# A nanobody against HypA

The target is HypA from a Poribacteria bacterium, a maturation factor that helps deliver nickel to hydrogenases. The binding site is largely helical, with aromatic and acidic side chains bordered by loops.

Target sequence: MHELSVAQEIARTVLRIASEKGAKGITRIEVEVGKLTFLGIDQLRFWLEACLEGTIGAGSKLVFREIDPVVRCRTCGYEGGIKEVEVDPALHLMLPSLECPTCGSTDVEIVSGRDCLIRRVELSI

Starting nanobody: QVQLQESGGGLVQAGGSLRLSCAASGNISSNRLMGWYRQAPGKEREFVAAITRRGRTLYADSVKGRFTISRDNAKNTVYLQMNSLKPEDTAVYYCASLIDDYWGQGTQVTVSS

The two are predicted to dock like this:
């Protein structure tokens, strides 16, 4: 399960930070979730809450922000968002297209939206 | 150490029901996140359901509405009630203590059409 592994790493990291700072608790965790991770936010929240139960992070406010992908086209120099394309009309399934929206080149670099990052941790000292 | 023992697997016709049990023994003070996974032949092991010590639950979309995970903390046992079974539910079902990464040996569930 991808979401559980991510949640365990977030929990491990924030608890380590809290311990290093001598904190009595963790009051808020802000996480930026790139859309290209394909992480389910509801699942990630459930797993992170479960990982923090019984720790000084229990009851922490969890804030998740989804981050849209940004690409840079090496062919035409476009930098910006990407399009979604329907890949299964029967299920109305949409996936990100990693082709340049301007020129159609597949020679694009993903600048952002591919990571899950801890943005902010608030502690009670 | 924690030891997990599954039971309740077997052969059942499509549309039928089974109830799996997972008894935990040993040092169980850290079994706060329990779950069920399954693995069909030739496929990767996949998540089925999870339950916290406080009773919060999560289900895979493929089983939501048909399966119910529960626990009896006094007996240190986790259950999976499987209703409206389909041939695609055929797999070995594993019980797990997910925080501590302990796994049972699995129990076979076979759903015939």
């Amino acid at each position: 399960m991808h979401e559980l592994s991510v949640a365990q790493e977030i929990a491990r990291t924030v608890l380590r930070i809290a311990s290093e700072k001598g904190a009595k608790g963790i009051t808020r965790i802000e996480v930026e979730v790139g859309k290209l991770t394909f992480l389910g936010i509801d699942q990630l929240r459930f797993w992170l809450e479960a990982c923090l139960e019984g720790t000084i992070g229990a009851g922490s406010k969890l804030v998740f922000r989804e981050i849209d992908p940004v690409v840079r086209c090496r062919t035409c120099g476009y930098e910006g968002g990407i399009k979604e394309v329907e890949v299964d009309p029967a299920l109305h399934l949409m996936l990100p297209s990693l082709e340049c929206p301007t020129c159609g080149s597949t020679d694009v670099e993903i600048v952002s939206g591919r990571d899950c990052l801890i943005r902010r941790v608030e502690l009670s000292i | 150490q924690v030891q997990l023992q599954e039971s309740g697997g077997g052969l059942v016709q499509a549309g039928g029901s089974l109830r799996l049990s997972c008894a935990a023994s040993g040092n169980i003070s850290s079994n706060r996140l329990m779950g069920w996974y399954r693995q069909a032949p030739g496929k990767e092991r996949e998540f089925v359901a999870a339950i916290t010590r406080r009773g919060r639950t999560l289900y895979a979309d493929s089983v939501k509405g048909r399966f119910t995970i529960s626990r009896d903390n006094a007996k240190n046992t986790v259950y999976l009630q499987m209703n409206s079974l389909k041939p695609e539910d055929t797999a070995v079902y594993y019980c797990a203590s997910l925080i501590d990464d302990y796994w049972g040996q699995g129990t076979q569930v076979t759903v015939s059409s």

Every structure and outcome here is a computer prediction, not a measurement. Numbering runs sequentially along each chain rather than by an antibody scheme. Each candidate is made from, and compared with, the template, the best design so far. Mutations are always in the binder, and the residues they touch are the target's.

## CDR1 and CDR2 along the helix

Thr52 rests on the target's Phe46, while Arg54 grazes its Glu53. Do Thr52 to Met and Arg54 to Ser make a better binder, a worse one, or an equivalent? Better, by prediction, and both enter the template. Met52 keeps Phe46 and reaches Glu49 and Ala50, Ser54 still grazes Glu53, and the binder's Tyr37 meets the target's Met1. Methionine's length may help, though the mutations cannot be credited separately.

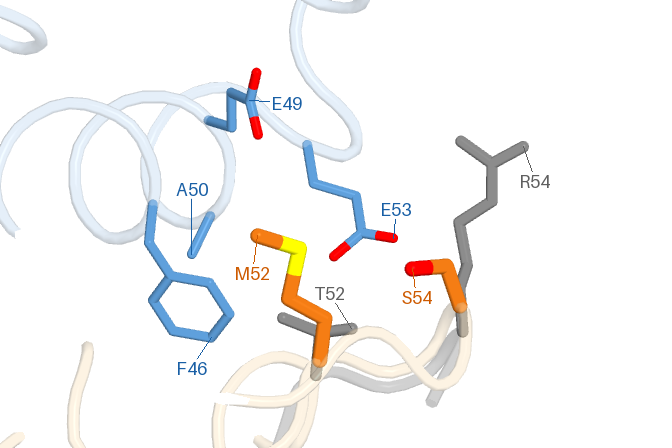
Thr52 to Met and Arg54 to Ser near Phe46, Glu49, Ala50 and Glu53, with old side chains gray, new ones orange and target residues blue. These views use one predicted model apiece and draw its polar contacts as dashes; some don't hold up in repeat predictions, and the text doesn't count them.

Leu33 lies against the target's Phe46, Trp47 and Ala50. Is binding gained or reduced with Leu33 to Pro? Reduced, the model says. Proline keeps those partners, but the binder's Arg32 loses a hydrogen bond to the target's Glu53 backbone, perhaps because the ring constrains CDR1.

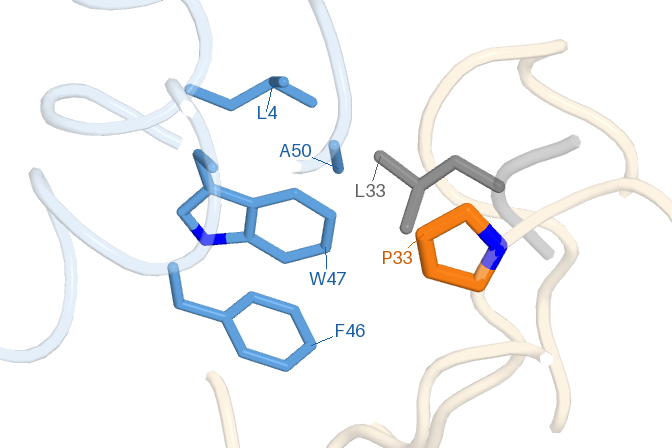
Leu33 to Pro beside Phe46, Trp47 and Ala50.

Besides Leu33 on that patch, the binder has Arg56 in a salt bridge with Glu49. Would Leu33 to Met with Arg56 to Lys tighten or loosen the grip? Loosen it greatly, in the prediction. Both positions keep their partners, and the binder's Ile99 adds the target's Ala50, so the contacts do not explain the drop.

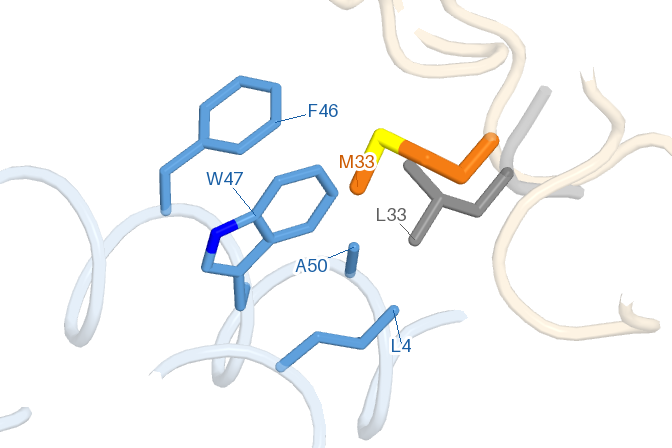
Leu33 to Met beside Phe46, Trp47 and Ala50.

## Around the target's Glu53

The binder's Arg53 only brushes the target's Glu53. If the Arg53 to Lys variant were made, would it lose grip? No, its predicted grip stays about the same, and the template stands. Lysine finds no steady partner, suggesting that arginine's light touch contributes little.

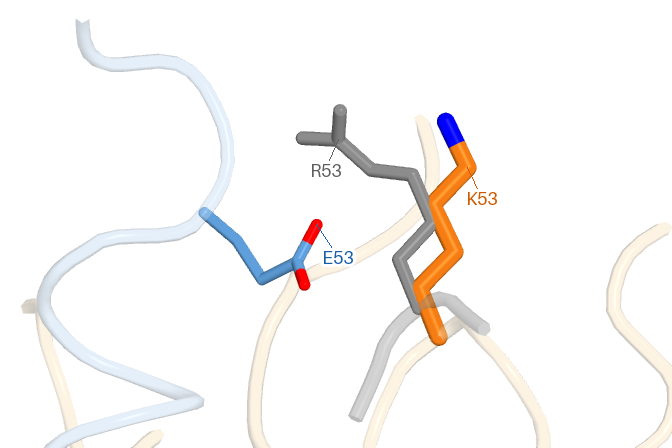
Arg53 to Lys near the target's Glu53.

Could I trouble you to assess whether Arg53 to Pro, at that same glancing contact, makes a better or a worse binder? A far worse one, as computed. Proline settles against Glu53, but the binder's Arg32 again loses its hydrogen bond to that residue's backbone. The rigid ring may force an unsuitable loop shape.

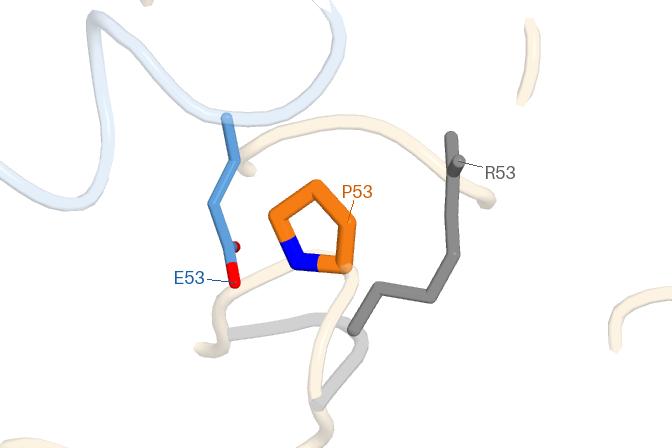
Arg53 to Pro near the target's Glu53.

In CDR3, Ile99 touches Cys51 and hydrogen-bonds through its backbone to Gln8. Evaluate Ile99 to Leu together with Arg53 to Gly, beside Glu53: better, worse, or equivalent? Predicted better, and both are kept. Gly53 only skims Glu53, and Leu99 retains Cys51 without the hydrogen bond. The contacts offer no explanation; glycine may let CDR2 relax, or leucine may fit more comfortably.

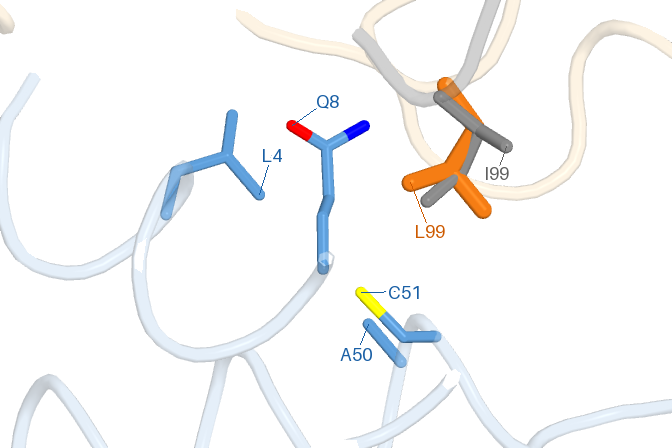
Ile99 to Leu among Leu4, Gln8, Ala50 and Cys51.

## The aromatic patch

Leu58 spans the target's Gln43, Phe46 and Trp47. Is binding gained or reduced with Leu58 to Val? Modelled binding is reduced. The shorter valine misses Gln43, the binder's Leu33 and Ala50 leave Phe46, and Met52 leaves Glu49. New CDR1 contacts with Cys51, Gly54 and Thr55 apparently cannot compensate.

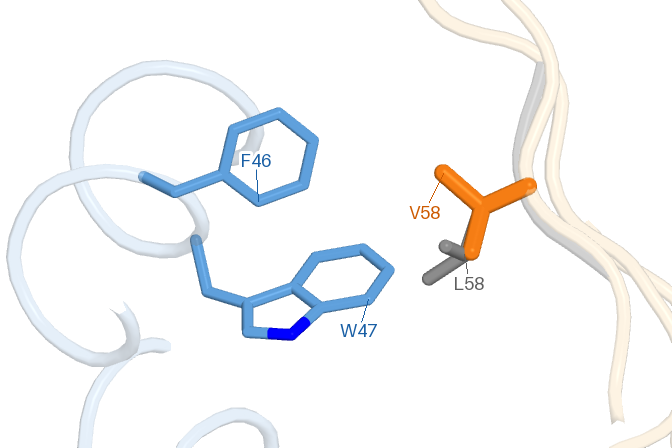
Leu58 to Val beside Phe46 and Trp47, with the old binder laid onto the new pose.

Leu98 shares the target's Trp47 with Leu58. Would Leu58 to Ile with Leu98 to Trp tighten or loosen the grip? It is expected to loosen sharply. Trp98 trades Trp47 for Leu4 and Gln8, with backbone hydrogen bonds to Gln8 and Arg12. Ile58 misses Gln43, and the same Phe46 and Glu49 contacts vanish as with valine. Branching close to the backbone may suit position 58 poorly, though tryptophan's bulk could also hurt.

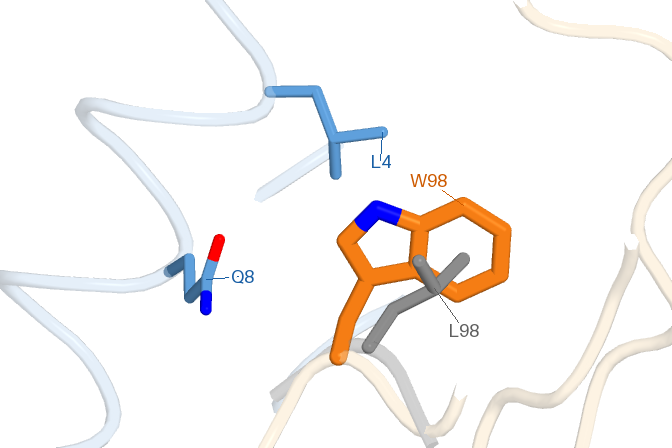
Leu98 to Trp near Leu4 and Gln8, with the old binder laid onto the new pose.

Leu33 and Leu58 both cover Phe46 and Trp47. If a variant carried Leu33 to Ile and Leu58 to Asp, would it lose grip? Yes, the predicted loss is large. The model cannot place this binder reliably, so no contacts can be read. Burying a carboxylate against aromatic rings is probably costly, but isoleucine may share the blame.

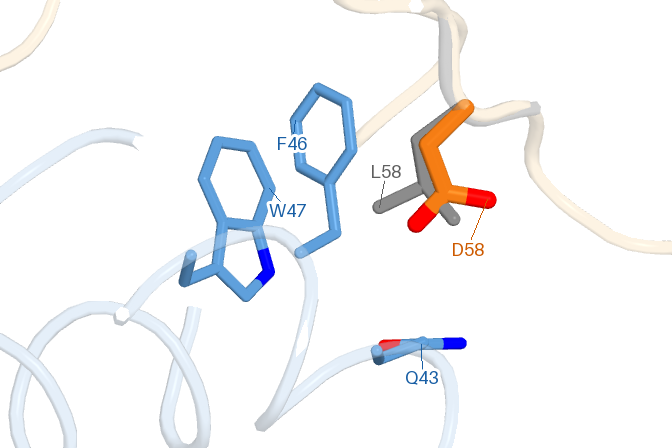
Leu58 to Asp near Gln43, Phe46 and Trp47, with the variant laid onto the template's pose.

## The flanks at Glu49 and Cys51

Arg56 pairs with Glu49, and Leu99 leans on Cys51. Would you expect Arg56 to Lys with Leu99 to His to make a better or a worse binder? A worse one, by prediction. Lys56 keeps the salt bridge and also lies against Glu49, whereas His99 merely skims the target's Gln8, Ala50 and Cys51. The polar ring may fill this spot poorly.

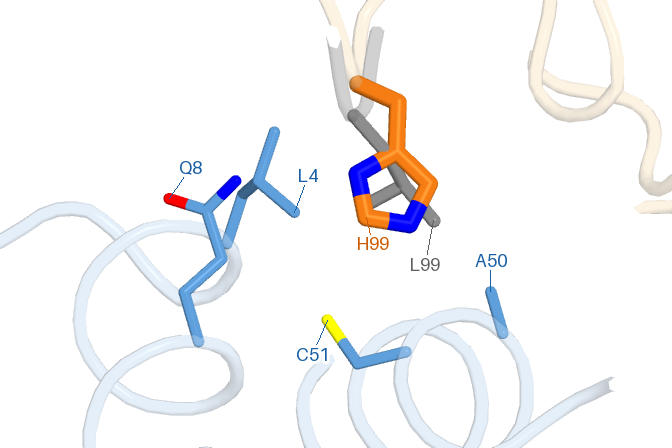
Leu99 to His among Leu4, Gln8, Ala50 and Cys51.

In this template, Arg32 has no steady target partner. Evaluate Arg32 to Tyr: better, worse, or equivalent? Worse, as modelled. Tyrosine just brushes the target's Ala50 and Glu53, while the binder's Phe47 loses Met1. Removing a positive charge near Glu53 might matter, but the cause is unclear.

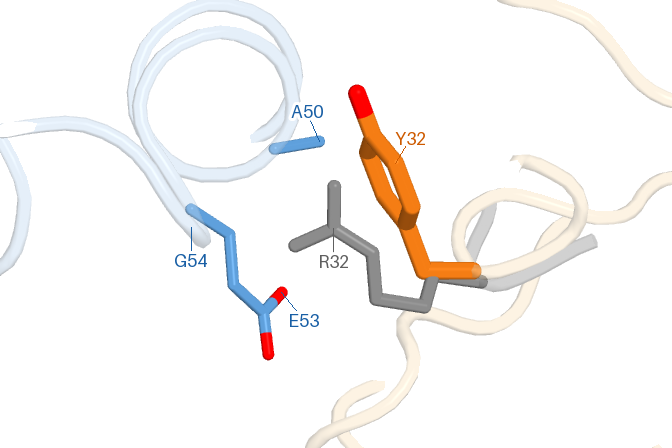
Arg32 to Tyr near Ala50, Glu53 and Gly54.

Met52 covers the target's Phe46, Glu49 and Ala50, beside the Arg56 salt bridge. Is binding gained or reduced with Met52 to Gln and Arg56 to Lys? Neither; the prediction is about level, and the template stays. Gln52 touches Phe46 and Ala50 and hydrogen-bonds to Glu49 and the Phe46 backbone, while Lys56 keeps the bridge. The new bonds may only repay the cost of taking an amide out of water.

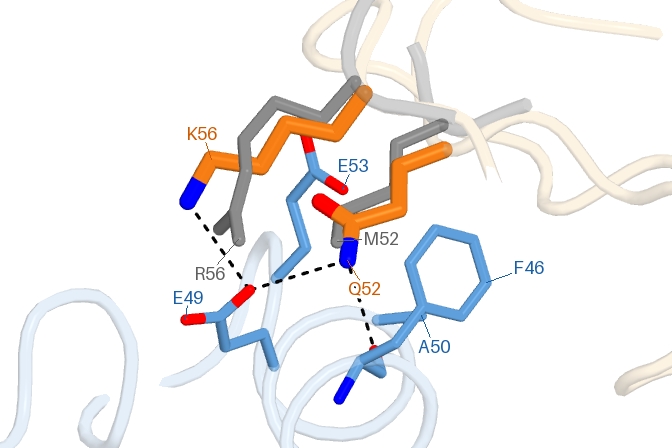
Met52 to Gln and Arg56 to Lys beside Phe46, Glu49, Ala50 and Glu53.

Would Arg56 to Lys alone, at the Glu49 salt bridge, tighten or loosen the grip? Tighten it, the model predicts, and Lys56 joins the template. It keeps the bridge and nestles against Glu49, perhaps fitting better than arginine's broad tip. This suggests that His99, Gln52 and, on an earlier template, Met33 were the liabilities when paired with it.

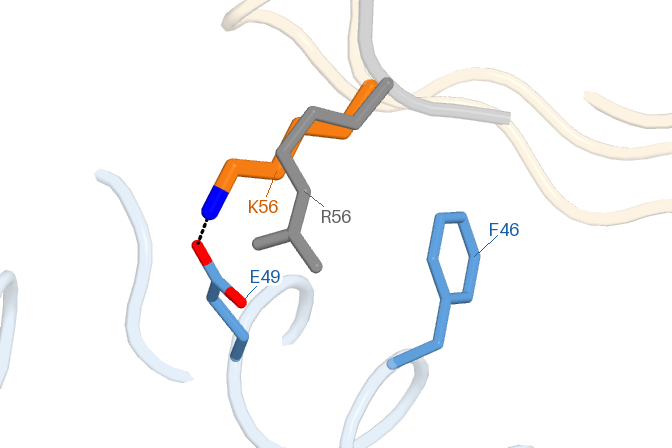
Arg56 to Lys beside Phe46 and Glu49.

Leu99 now touches both Gln8 and Cys51. If the Leu99 to Phe variant were made, would it lose grip? Yes, its computed grip loosens. Phenylalanine keeps Cys51 but swaps Gln8 for the target's Ala50, and Lys56 lies less closely against Glu49. As with histidine, a flat ring seems a poorer fit than leucine.

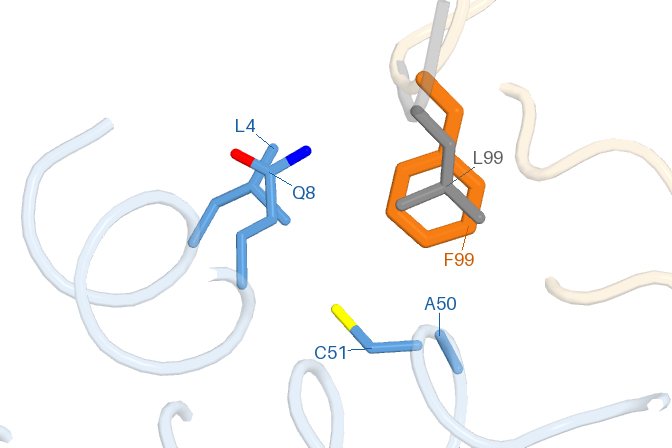
Leu99 to Phe among Leu4, Gln8, Ala50 and Cys51.

## The loops around Trp47

Leu33 and Leu58 still share Phe46 and Trp47, with Leu58 also reaching Gln43. Could you judge whether Leu33 to Thr with Leu58 to Ile makes a better or a worse binder? The prediction is a worse one. The binder shifts: Thr33 leaves the rings to hydrogen-bond with Glu53 and the target's Ala50 backbone, Ile58 misses Gln43, and the binder's Ala50 loses both rings. New polar contacts seem a poor exchange for hydrophobic cover.

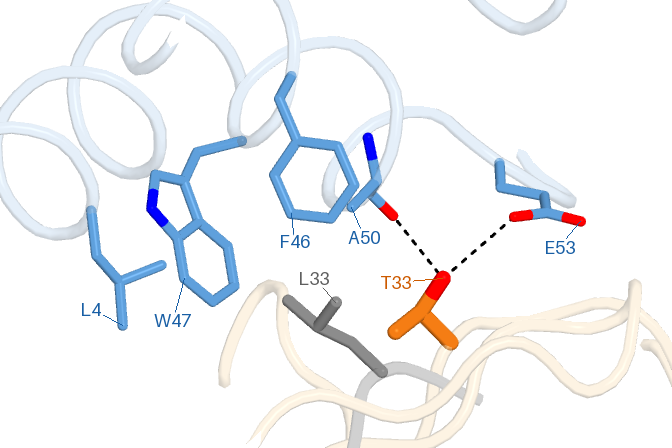
Leu33 to Thr near Phe46, Trp47, Ala50 and Glu53.

Ile28 has no steady target contact, while Leu98 touches Leu4 and Trp47. Evaluate Ile28 to Pro with Leu98 to Ile: better, worse, or equivalent? Better in the model, and both are carried forward. Pro28 also lacks a steady partner, Ile98 holds only Trp47, and Lys56 eases off Glu49 while keeping its bridge. Contacts do not account for the gain; either mutation might steady its loop.

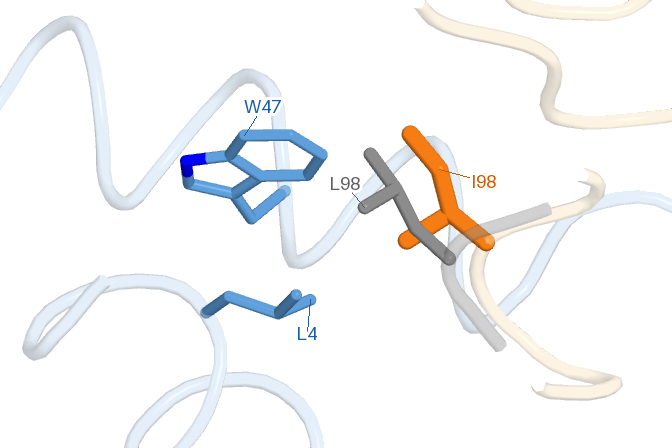
Leu98 to Ile near Leu4 and Trp47.

Thr57 grazes the target's Phe46, which Leu33 covers along with Trp47 and Ala50. Is binding gained or reduced with Leu33 to His and Thr57 to Val? Greatly reduced, by prediction. Val57 still grazes Phe46, but His33 abandons both rings, hydrogen-bonding to Glu53 and the target's Ala50 backbone. The binder's Met52, Gly53 and Ser54 all lose Glu53. Histidine is the likelier cause, and added contacts with Met1 and Leu4 do not appear to offset it.

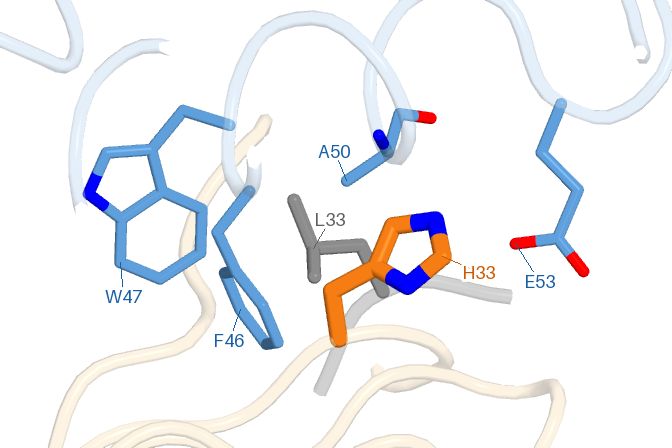
Leu33 to His near Phe46, Trp47, Ala50 and Glu53.

## The whole interface

The best design carries Pro28, Met52, Gly53, Ser54, Lys56, Ile98 and Leu99. It is predicted to bind far better than the starting nanobody, with a confidently modelled interface.

Its sequence: QVQLQESGGGLVQAGGSLRLSCAASGNPSSNRLMGWYRQAPGKEREFVAAIMGSGKTLYADSVKGRFTISRDNAKNTVYLQMNSLKPEDTAVYYCASILDDYWGQGTQVTVSS

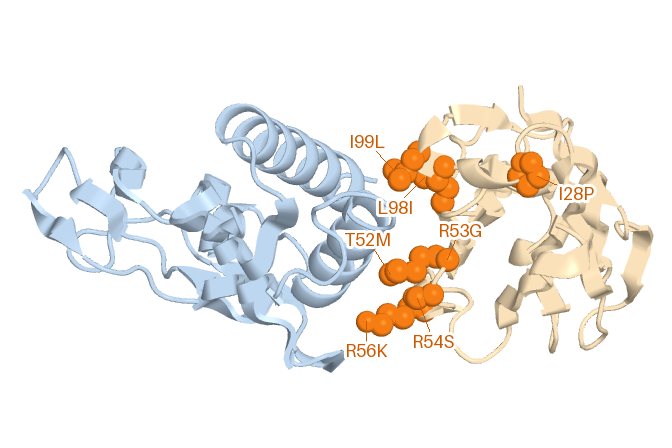
The final complex, with the target pale blue, the binder pale orange and side chains that differ from the start as orange spheres.

The predictions favor hydrophobic cover over the target's Phe46 and Trp47, supplied by the binder's Leu33, Phe47, Ala50, Met52, Leu58 and Ile98. Leucine is preferred at 33 and 58, where every candidate with a replacement fares worse. Around that core, they favor lysine at 56 for Glu49, small residues at 53 and 54 whose backbones bond to the target's Glu53, and an aliphatic side chain at 99 against Gln8 and Cys51. They disfavor proline at 33 or 53, tyrosine at 32, aromatic rings at 99, and hydrogen bonds gained by uncovering the target's aromatic patch.